How does a binder cover a surface that is both greasy and charged? On this M67 family metallopeptidase from a Planctomycetota bacterium, the site is a helix that carries aliphatic side chains next to an aspartate and an arginine, flanked by strands and an aromatic loop. Burying the nonpolar groups is favorable, but polar groups that lose their water need new partners. All structures and binding outcomes here were computed, and none was measured.

The target: MLEVARSIYEEMVAHAERAYPDECCGVMVGRLLGETNRVERIFEAANVAEVRRRDRFEMDPGGILVADGWARANGMDVVGFYHSHPDHPPVPSATDNERARPGFHDGYSFLILSIQKGKHAGGRSWTLSGDRLADEPLQIVAGR

The starting nanobody: EVQLVESGGGLVQAGGSLRLSCVASGITLSDSYLAWYRQPPGNERDWVATIWDDRTYYADSVKGRFTVSRDNAKNTLYLQMNSLEPEDTATYYCWDFPNRIWGQGTLVTVSS

Backbone model:
């Protein structure tokens, strides 16, 4: 399960809306609480895809390095990643499934944000199950 | 059962070189994201270098002096440290990001 405060969820949405019509991406940092990944902070990452940014992304490795370094320094972990689907539902593409590499096992959350006509249209969280991304509960909590 | 074990630390004079090794046992090192961190005495762990696939990344303080590499046949991550400075004195740890596993650390002391 992915748990995220409303304010942090809105930060990711704002990033995704600014990037529209390109895909955006970033890193979720927080705490591993048994079956729950709790997001405490996000780090935006540059989409460095050379072409077709509307339906693909390549996360700048610098974004992951910064997020992991901060997580280590603050007693936290990278709990997952987010990216956006401009004008598409928040479901993994074939590319998303291929990028869920065997080296990223169970315990990482992959949040996909749907941005339709420049506006947030929903979000779903996914986790690796075998060689495919499977749906997991997303809980957006108030007062954080 | 599962361990990352660093070695190659020791006492060295400023300007010297050391090669650190991180060997995995009970697990195969990730083939994607491996890193070196260091913890100076009385301080927090700082990022040093990362190897991701075939790409390498370095903290500004070590760029040009340190080289990270891996040998998959030996299940080993390396850190070549050249032109060592007293500020490089720290316990060095390897980090396997996908598996979320730390090594136990190896001490490097650089004397002036």
């Amino acid at each position: 399960m992915l748990e995220v405060a409303r304010s942090i969820y809105e930060e990711m949405v704002a990033h995704a809306e600014r990037a529209y019509p390109d895909e955006c991406c970033g890193v979720m940092v927080g705490r591993l609480l048994g079956e729950t990944n709790r997001v405490e902070r996000i780090f935006e990452a540059a989409n460095v895809a050379e072409v077709r940014r509307r339906d693909r992304f390549e996360m700048d490795p610098g974004g992951i390095l910064v997020a992991d370094g901060w997580a280590r320094a603050n007693g936290m972990d990278v709990v997952g990643f987010y990216h956006s689907h401009p004008d598409h539902p928040p479901v993994p593409s074939a590319t998303d499934n291929e990028r869920a590499r065997p080296g990223f096992h169970d315990g990482y959350s992959f949040l996909i944000l749907s941005i339709q006509k420049g506006k947030h249209a929903g979000g779903r969280s996914w986790t690796l199950s075998g060689d495919r991304l499977a749906d997991e509960p997303l809980q957006i909590v108030a007062g954080r | 059962e599962v361990q990352l074990v660093e070695s190659g630390g020791g006492l060295v004079q400023a300007g010297g070189s050391l090669r650190l090794s991180c060997v995995a046992s009970g697990i195969t090192l990730s083939d994607s994201y491996l890193a070196w961190y260091r913890q100076p005495p009385g301080n927090e762990r700082d990022w040093v270098a990362t190897i991701w696939d075939d790409r390498t990344y370095y903290a500004d303080s070590v760029k040009g002096r340190f080289t990270v590499s891996r040998d998959n046949a030996k299940n080993t991550l390396y850190l070549q440290m050249n032109s060592l400075e007293p500020e490089d004195t720290a316990t060095y740890y390897c980090w396997d990001f996908p598996n979320r596993i730390w090594g136990q650390g190896t001490l490097v002391t650089v004397s002036s």

Numbering runs sequentially along each chain rather than by an antibody scheme. In the starting model, the nanobody's Y33, W47, T50, W52 and Y57 covered the target's helix around P61, I64 and L65, while its Y33, Y37 and W95 hydrogen-bonded to the target's D68. CDR3 reached toward the strands and loop. This design was the first to serve as the current lead, and every swap below is in the nanobody.

Grafting Y33R and F97I onto the current lead greatly loosened its predicted grip. In CDR1, Y33 had touched the target's I64 and L65 as well as D68. In CDR3, F97 had nestled among the target's I64, D68, V78, F81 and F104, its backbone hydrogen-bonded to Y108. The mutant could not be placed reliably, so its contacts are unknown, and either swap could be responsible.

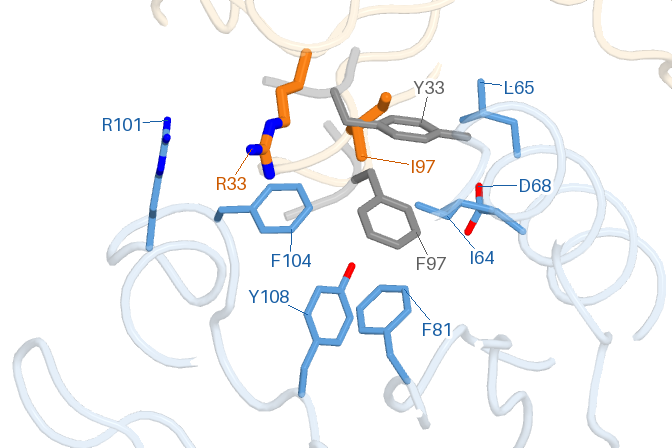
F97I and Y33R near the target's I64, D68 and F104, with old side chains gray, new ones orange and target residues blue. Each close-up shows one of several predicted models, with close polar atoms joined by dashes; the text counts only contacts that most of the models share.

Introduced alone, F97Y produced a large loss in predicted binding. Tyrosine adds only a hydroxyl to the ring. No dependable model emerged, but that hydroxyl may have found neither room nor a partner in the mostly nonpolar pocket.

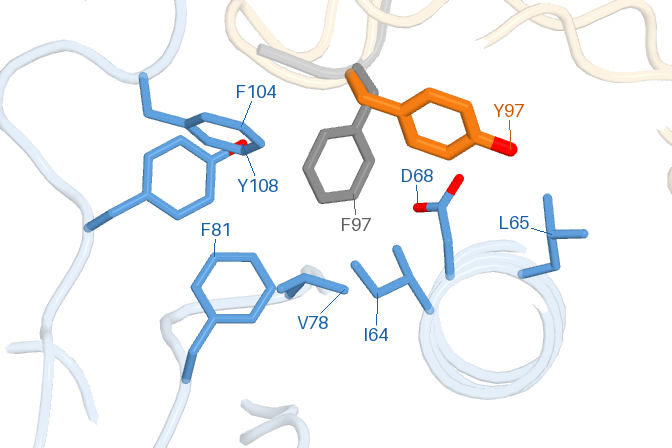
F97Y overlaid on the lead's pose, among the target's I64, V78, F81 and F104.

The modelled interface after P98Y was far less stable, and its geometry uncertain. This CDR3 proline had rested against G103 in the target's loop. Proline restricts the backbone, so a bulky, more flexible tyrosine may have disturbed both the fit and the shape of CDR3.

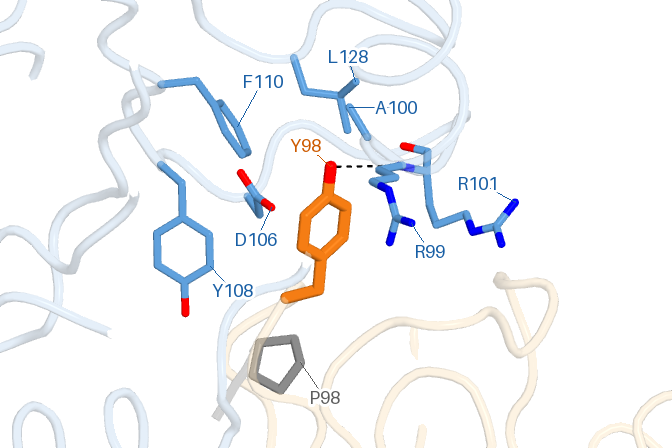
P98Y with the target's R101, D106 and Y108.

Grafting F97G onto the lead sharply weakened its computed hold and left it without a convincing pose. Glycine has no side chain, so the pocket around the target's V78 and F104 would presumably have stood empty.

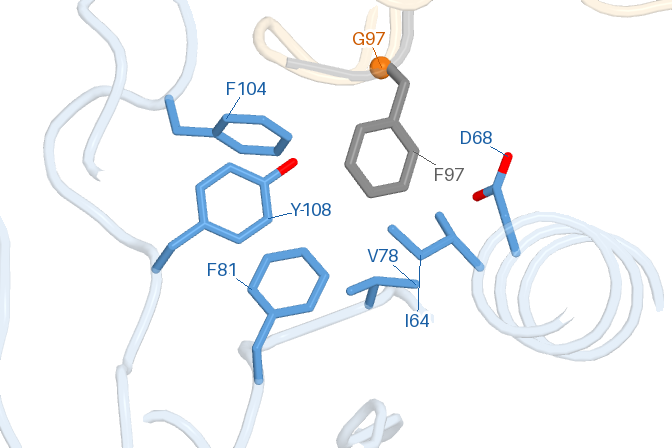
F97G superposed on the lead's pose, beside the target's V78, F81 and F104.

In CDR2, Y57N brought a steep drop in predicted binding. The tyrosine had lain over the target's P61 and L65. The mutant's placement was unresolved, but a short, polar asparagine would be a poor cover for those hydrocarbon groups.

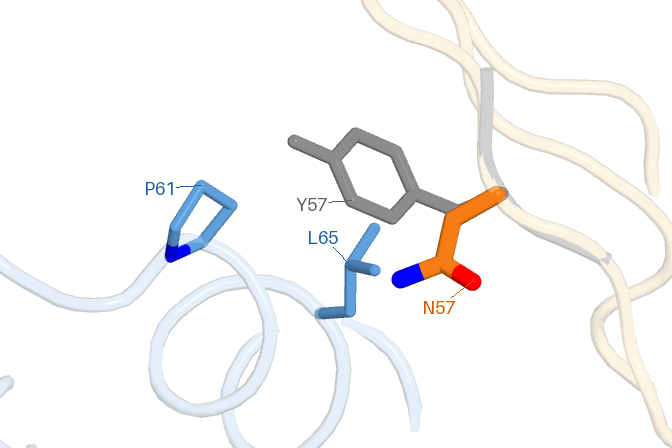
Y57N set on the lead's pose, next to the target's P61 and L65.

With Y33T and R100E, the interface was predicted to be much less stable, and no clear arrangement appeared. R100, in CDR3, had leaned on the target's L32 and Y108 and hydrogen-bonded to the backbone of V78. Glutamate reversed its charge near the target's acidic D77, while threonine removed the ring at 33. The two effects cannot be separated.

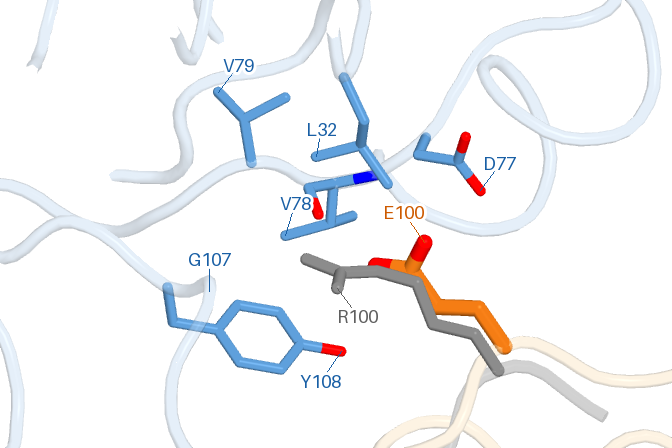
R100E laid onto the lead's pose, near the target's L32, D77, V78 and Y108.

Grafting R100I onto the lead greatly loosened its modelled grip, leaving the pose in doubt. Isoleucine is nonpolar like arginine's stem, but its side chain is shorter and cannot donate a hydrogen bond. It probably could not replace the link to the target's V78.

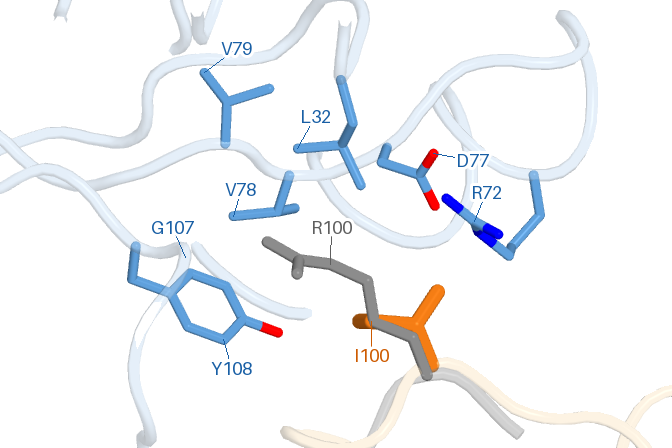
R100I overlaid on the lead's pose, facing the target's L32, V78 and Y108.

Introduced together, Y33F and R100K caused a large loss in computed binding, with no trustworthy contacts to inspect. Both swaps are conservative, yet phenylalanine lacks the hydroxyl that could bond to the target's D68, and lysine lacks arginine's flat array of donors. Either might have mattered.

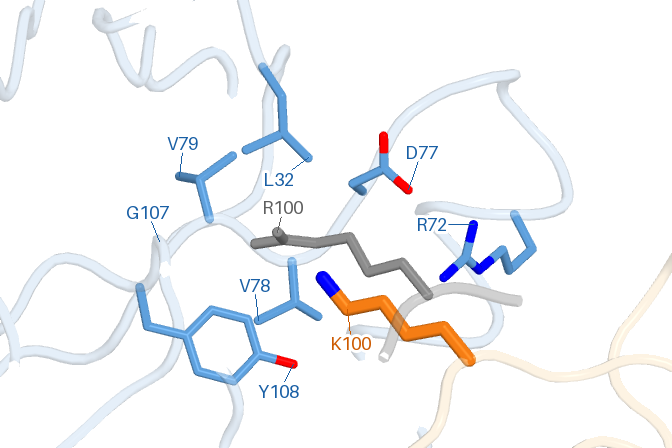
R100K with the target's L32, D77, V78 and Y108.

The predicted interface after S32G and Y57K was far less stable and poorly defined. The nanobody's S32, in CDR1, had made no lasting contact, although glycine could have loosened that loop. Lysine took away the ring over the target's P61 and L65, as asparagine had, but this pair cannot isolate the cause.

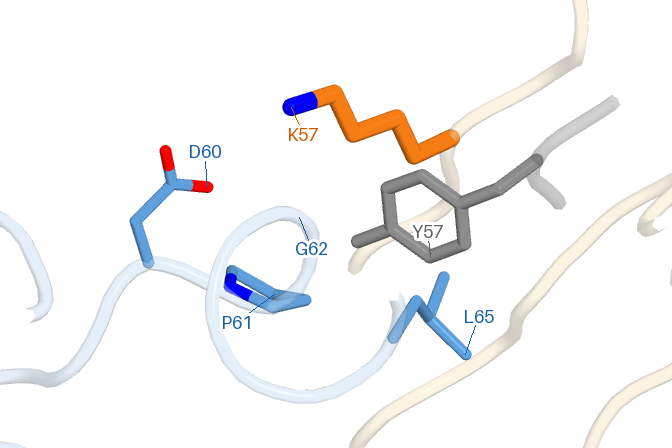
Y57K near the target's D60, P61 and L65.

Grafting F97L onto the lead greatly improved its predicted grip. Leucine kept the contacts with the target's D68, V78 and F104 and the backbone bond to Y108, but gave up I64 and F81. Meanwhile the nanobody's Y33 and W95 now packed against D68. A smaller nonpolar side chain may have let these neighbors settle closer. Isoleucine, which branches nearer the backbone, had been tried only alongside Y33R, so that comparison stayed open. This mutant became the current lead.

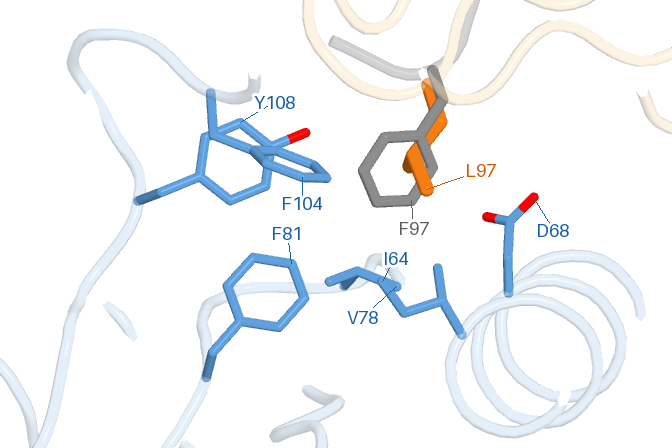
F97L among the target's I64, D68, V78, F81 and F104.

Introduced into the new lead, S30E and W52L produced a gain in predicted binding. Position 30, in CDR1, had no persistent contact before or after. In CDR2, leucine met the target's P61 and I64 just as tryptophan had, suggesting that a modest aliphatic group sufficed there. Elsewhere, the nanobody's D31 gained contact with the target's P102, R55 with P61, and R100 with D77. Its Y57 left P61, W102 left R72, and W95 stopped packing on D68. Neither swap can take sole credit, and both were carried forward with F97L as the current lead.

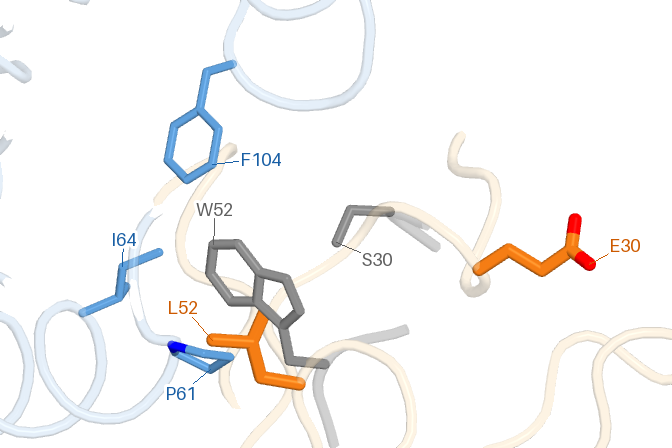
W52L and S30E, with the target's P61, I64 and F104.

After W95Y and P98M, the computed interface was much less stable, with no settled pose. In CDR3, W95 had hydrogen-bonded to the target's D68 and lain against R72, while P98 now touched G103 and F104 and made a backbone bond to Y108. A repositioned donor, the loss of proline's rigidity, or both could explain the result.

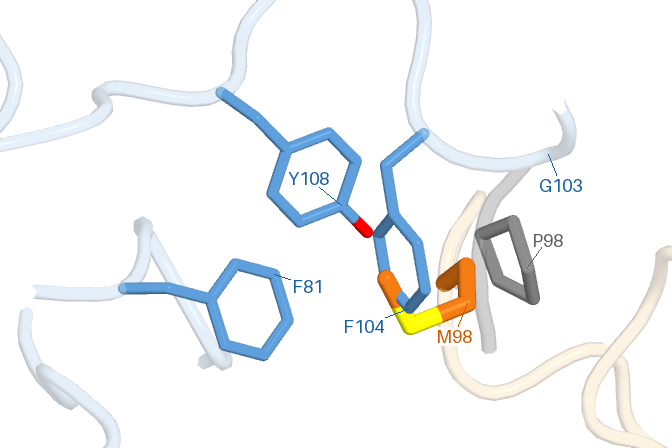
P98M superposed on the lead's pose, by the target's G103, F104 and Y108.

Grafting L97F and P98K onto the lead severely weakened its predicted hold and made its placement unreliable. One swap restored the ring that had fared worse than leucine, and the other put a flexible cation where proline had met the target's G103 and F104. Their shares of the loss are unknown.

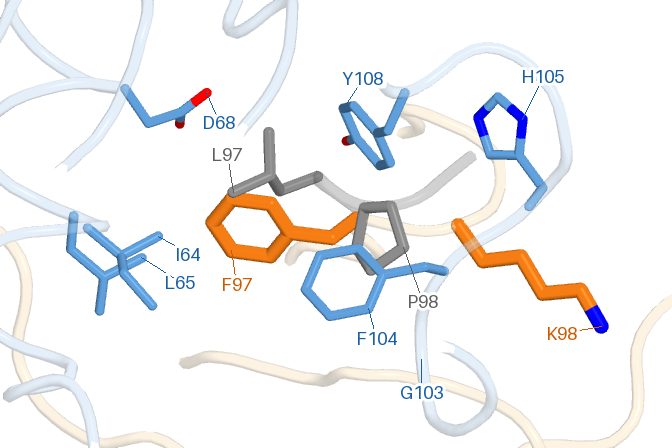
L97F and P98K near the target's D68, G103, F104 and Y108.

Introduced into this later lead, R100I again produced a large loss in modelled binding and no credible pose. By now the arginine also touched the target's D77 and hydrogen-bonded to Y108. The repeated result supports the inference that its reach and polar tip both served this site.

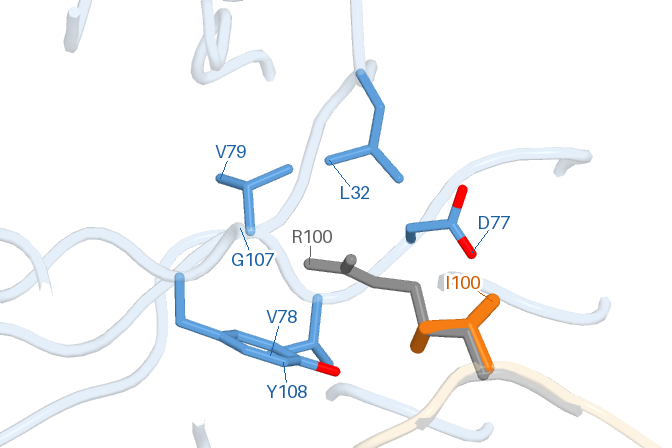
R100I set on the lead's pose, beside the target's D77, V78 and Y108.

The interface after L97E was predicted to be far less stable. Its geometry was unresolved, but a carboxylate in leucine's place would have been stripped of water between the target's V78 and F104, and probably repelled by D68.

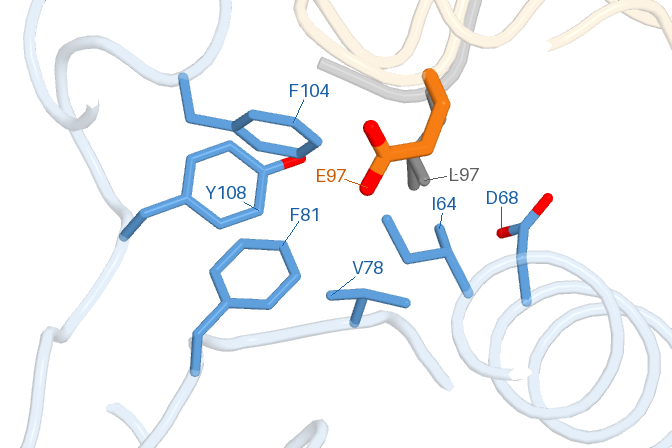
L97E laid onto the lead's pose, among the target's D68, V78 and F104.

Grafting L97W onto the lead greatly loosened its computed grip, and no firm model resulted. Tryptophan probably crowded the pocket at the target's V78 and F104, consistent with leucine having outperformed the smaller phenylalanine too.

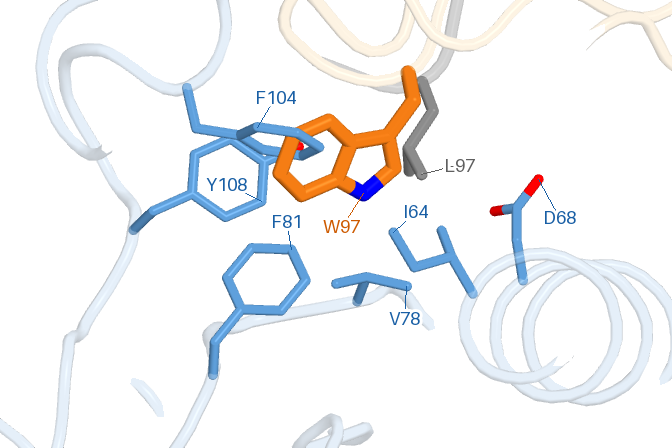
L97W overlaid on the lead's pose, near the target's V78, F81 and F104.

In CDR1, D31E produced essentially no net change in predicted binding. Glutamate touched the target's P102 as aspartate had, so this contact seemed to tolerate an extra methylene. The lead kept D31.

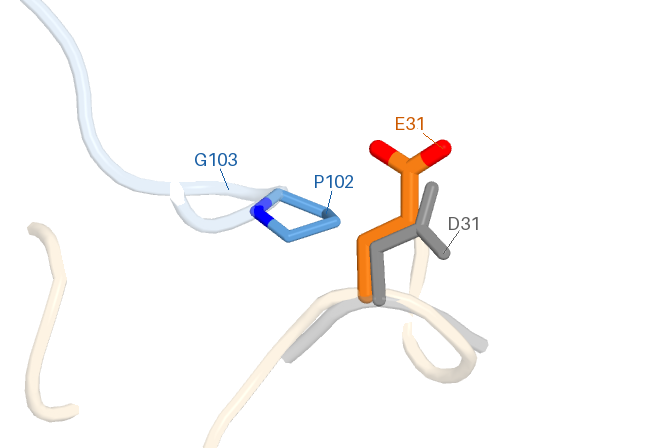
D31E beside the target's P102 and G103.

The best design overall therefore carried S30E, W52L and F97L. It was predicted to bind far better than the start, although its interface was modelled with only moderate confidence.

Its sequence: EVQLVESGGGLVQAGGSLRLSCVASGITLEDSYLAWYRQPPGNERDWVATILDDRTYYADSVKGRFTVSRDNAKNTLYLQMNSLEPEDTATYYCWDLPNRIWGQGTLVTVSS

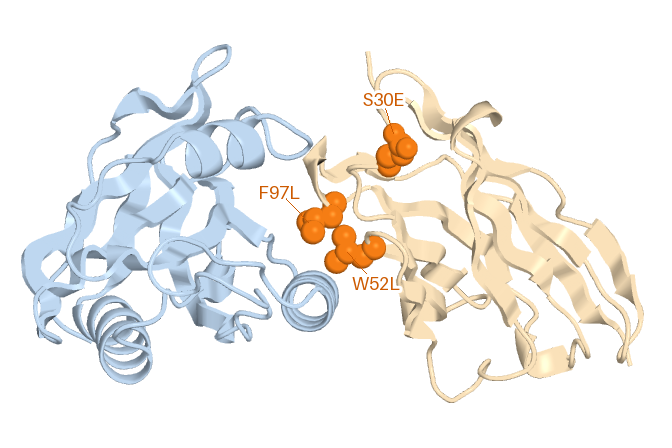
The final complex, with the target pale blue, the nanobody pale orange and the side chains changed from the start as orange spheres.

On this target, the predictions favor a medium-sized nonpolar side chain at nanobody position 97, with leucine meeting the target's D68, V78 and F104. They favor proline at 98 against the target's loop, and arginine at 100, reaching L32, D77, V78 and Y108. Over the helix they favor nonpolar cover, with tyrosine at 57 and leucine acceptable at 52. The final model also had Y33 on the target's I64, L65 and D68, W95 bonded to D68, and R55 in a salt bridge with D60, although none of these was varied alone. Position 31 took either acidic residue. The predictions argue against aromatic bulk, negative charge or an empty space at 97, against replacing P98 or R100, and against trading the ring at 57 for a small polar group.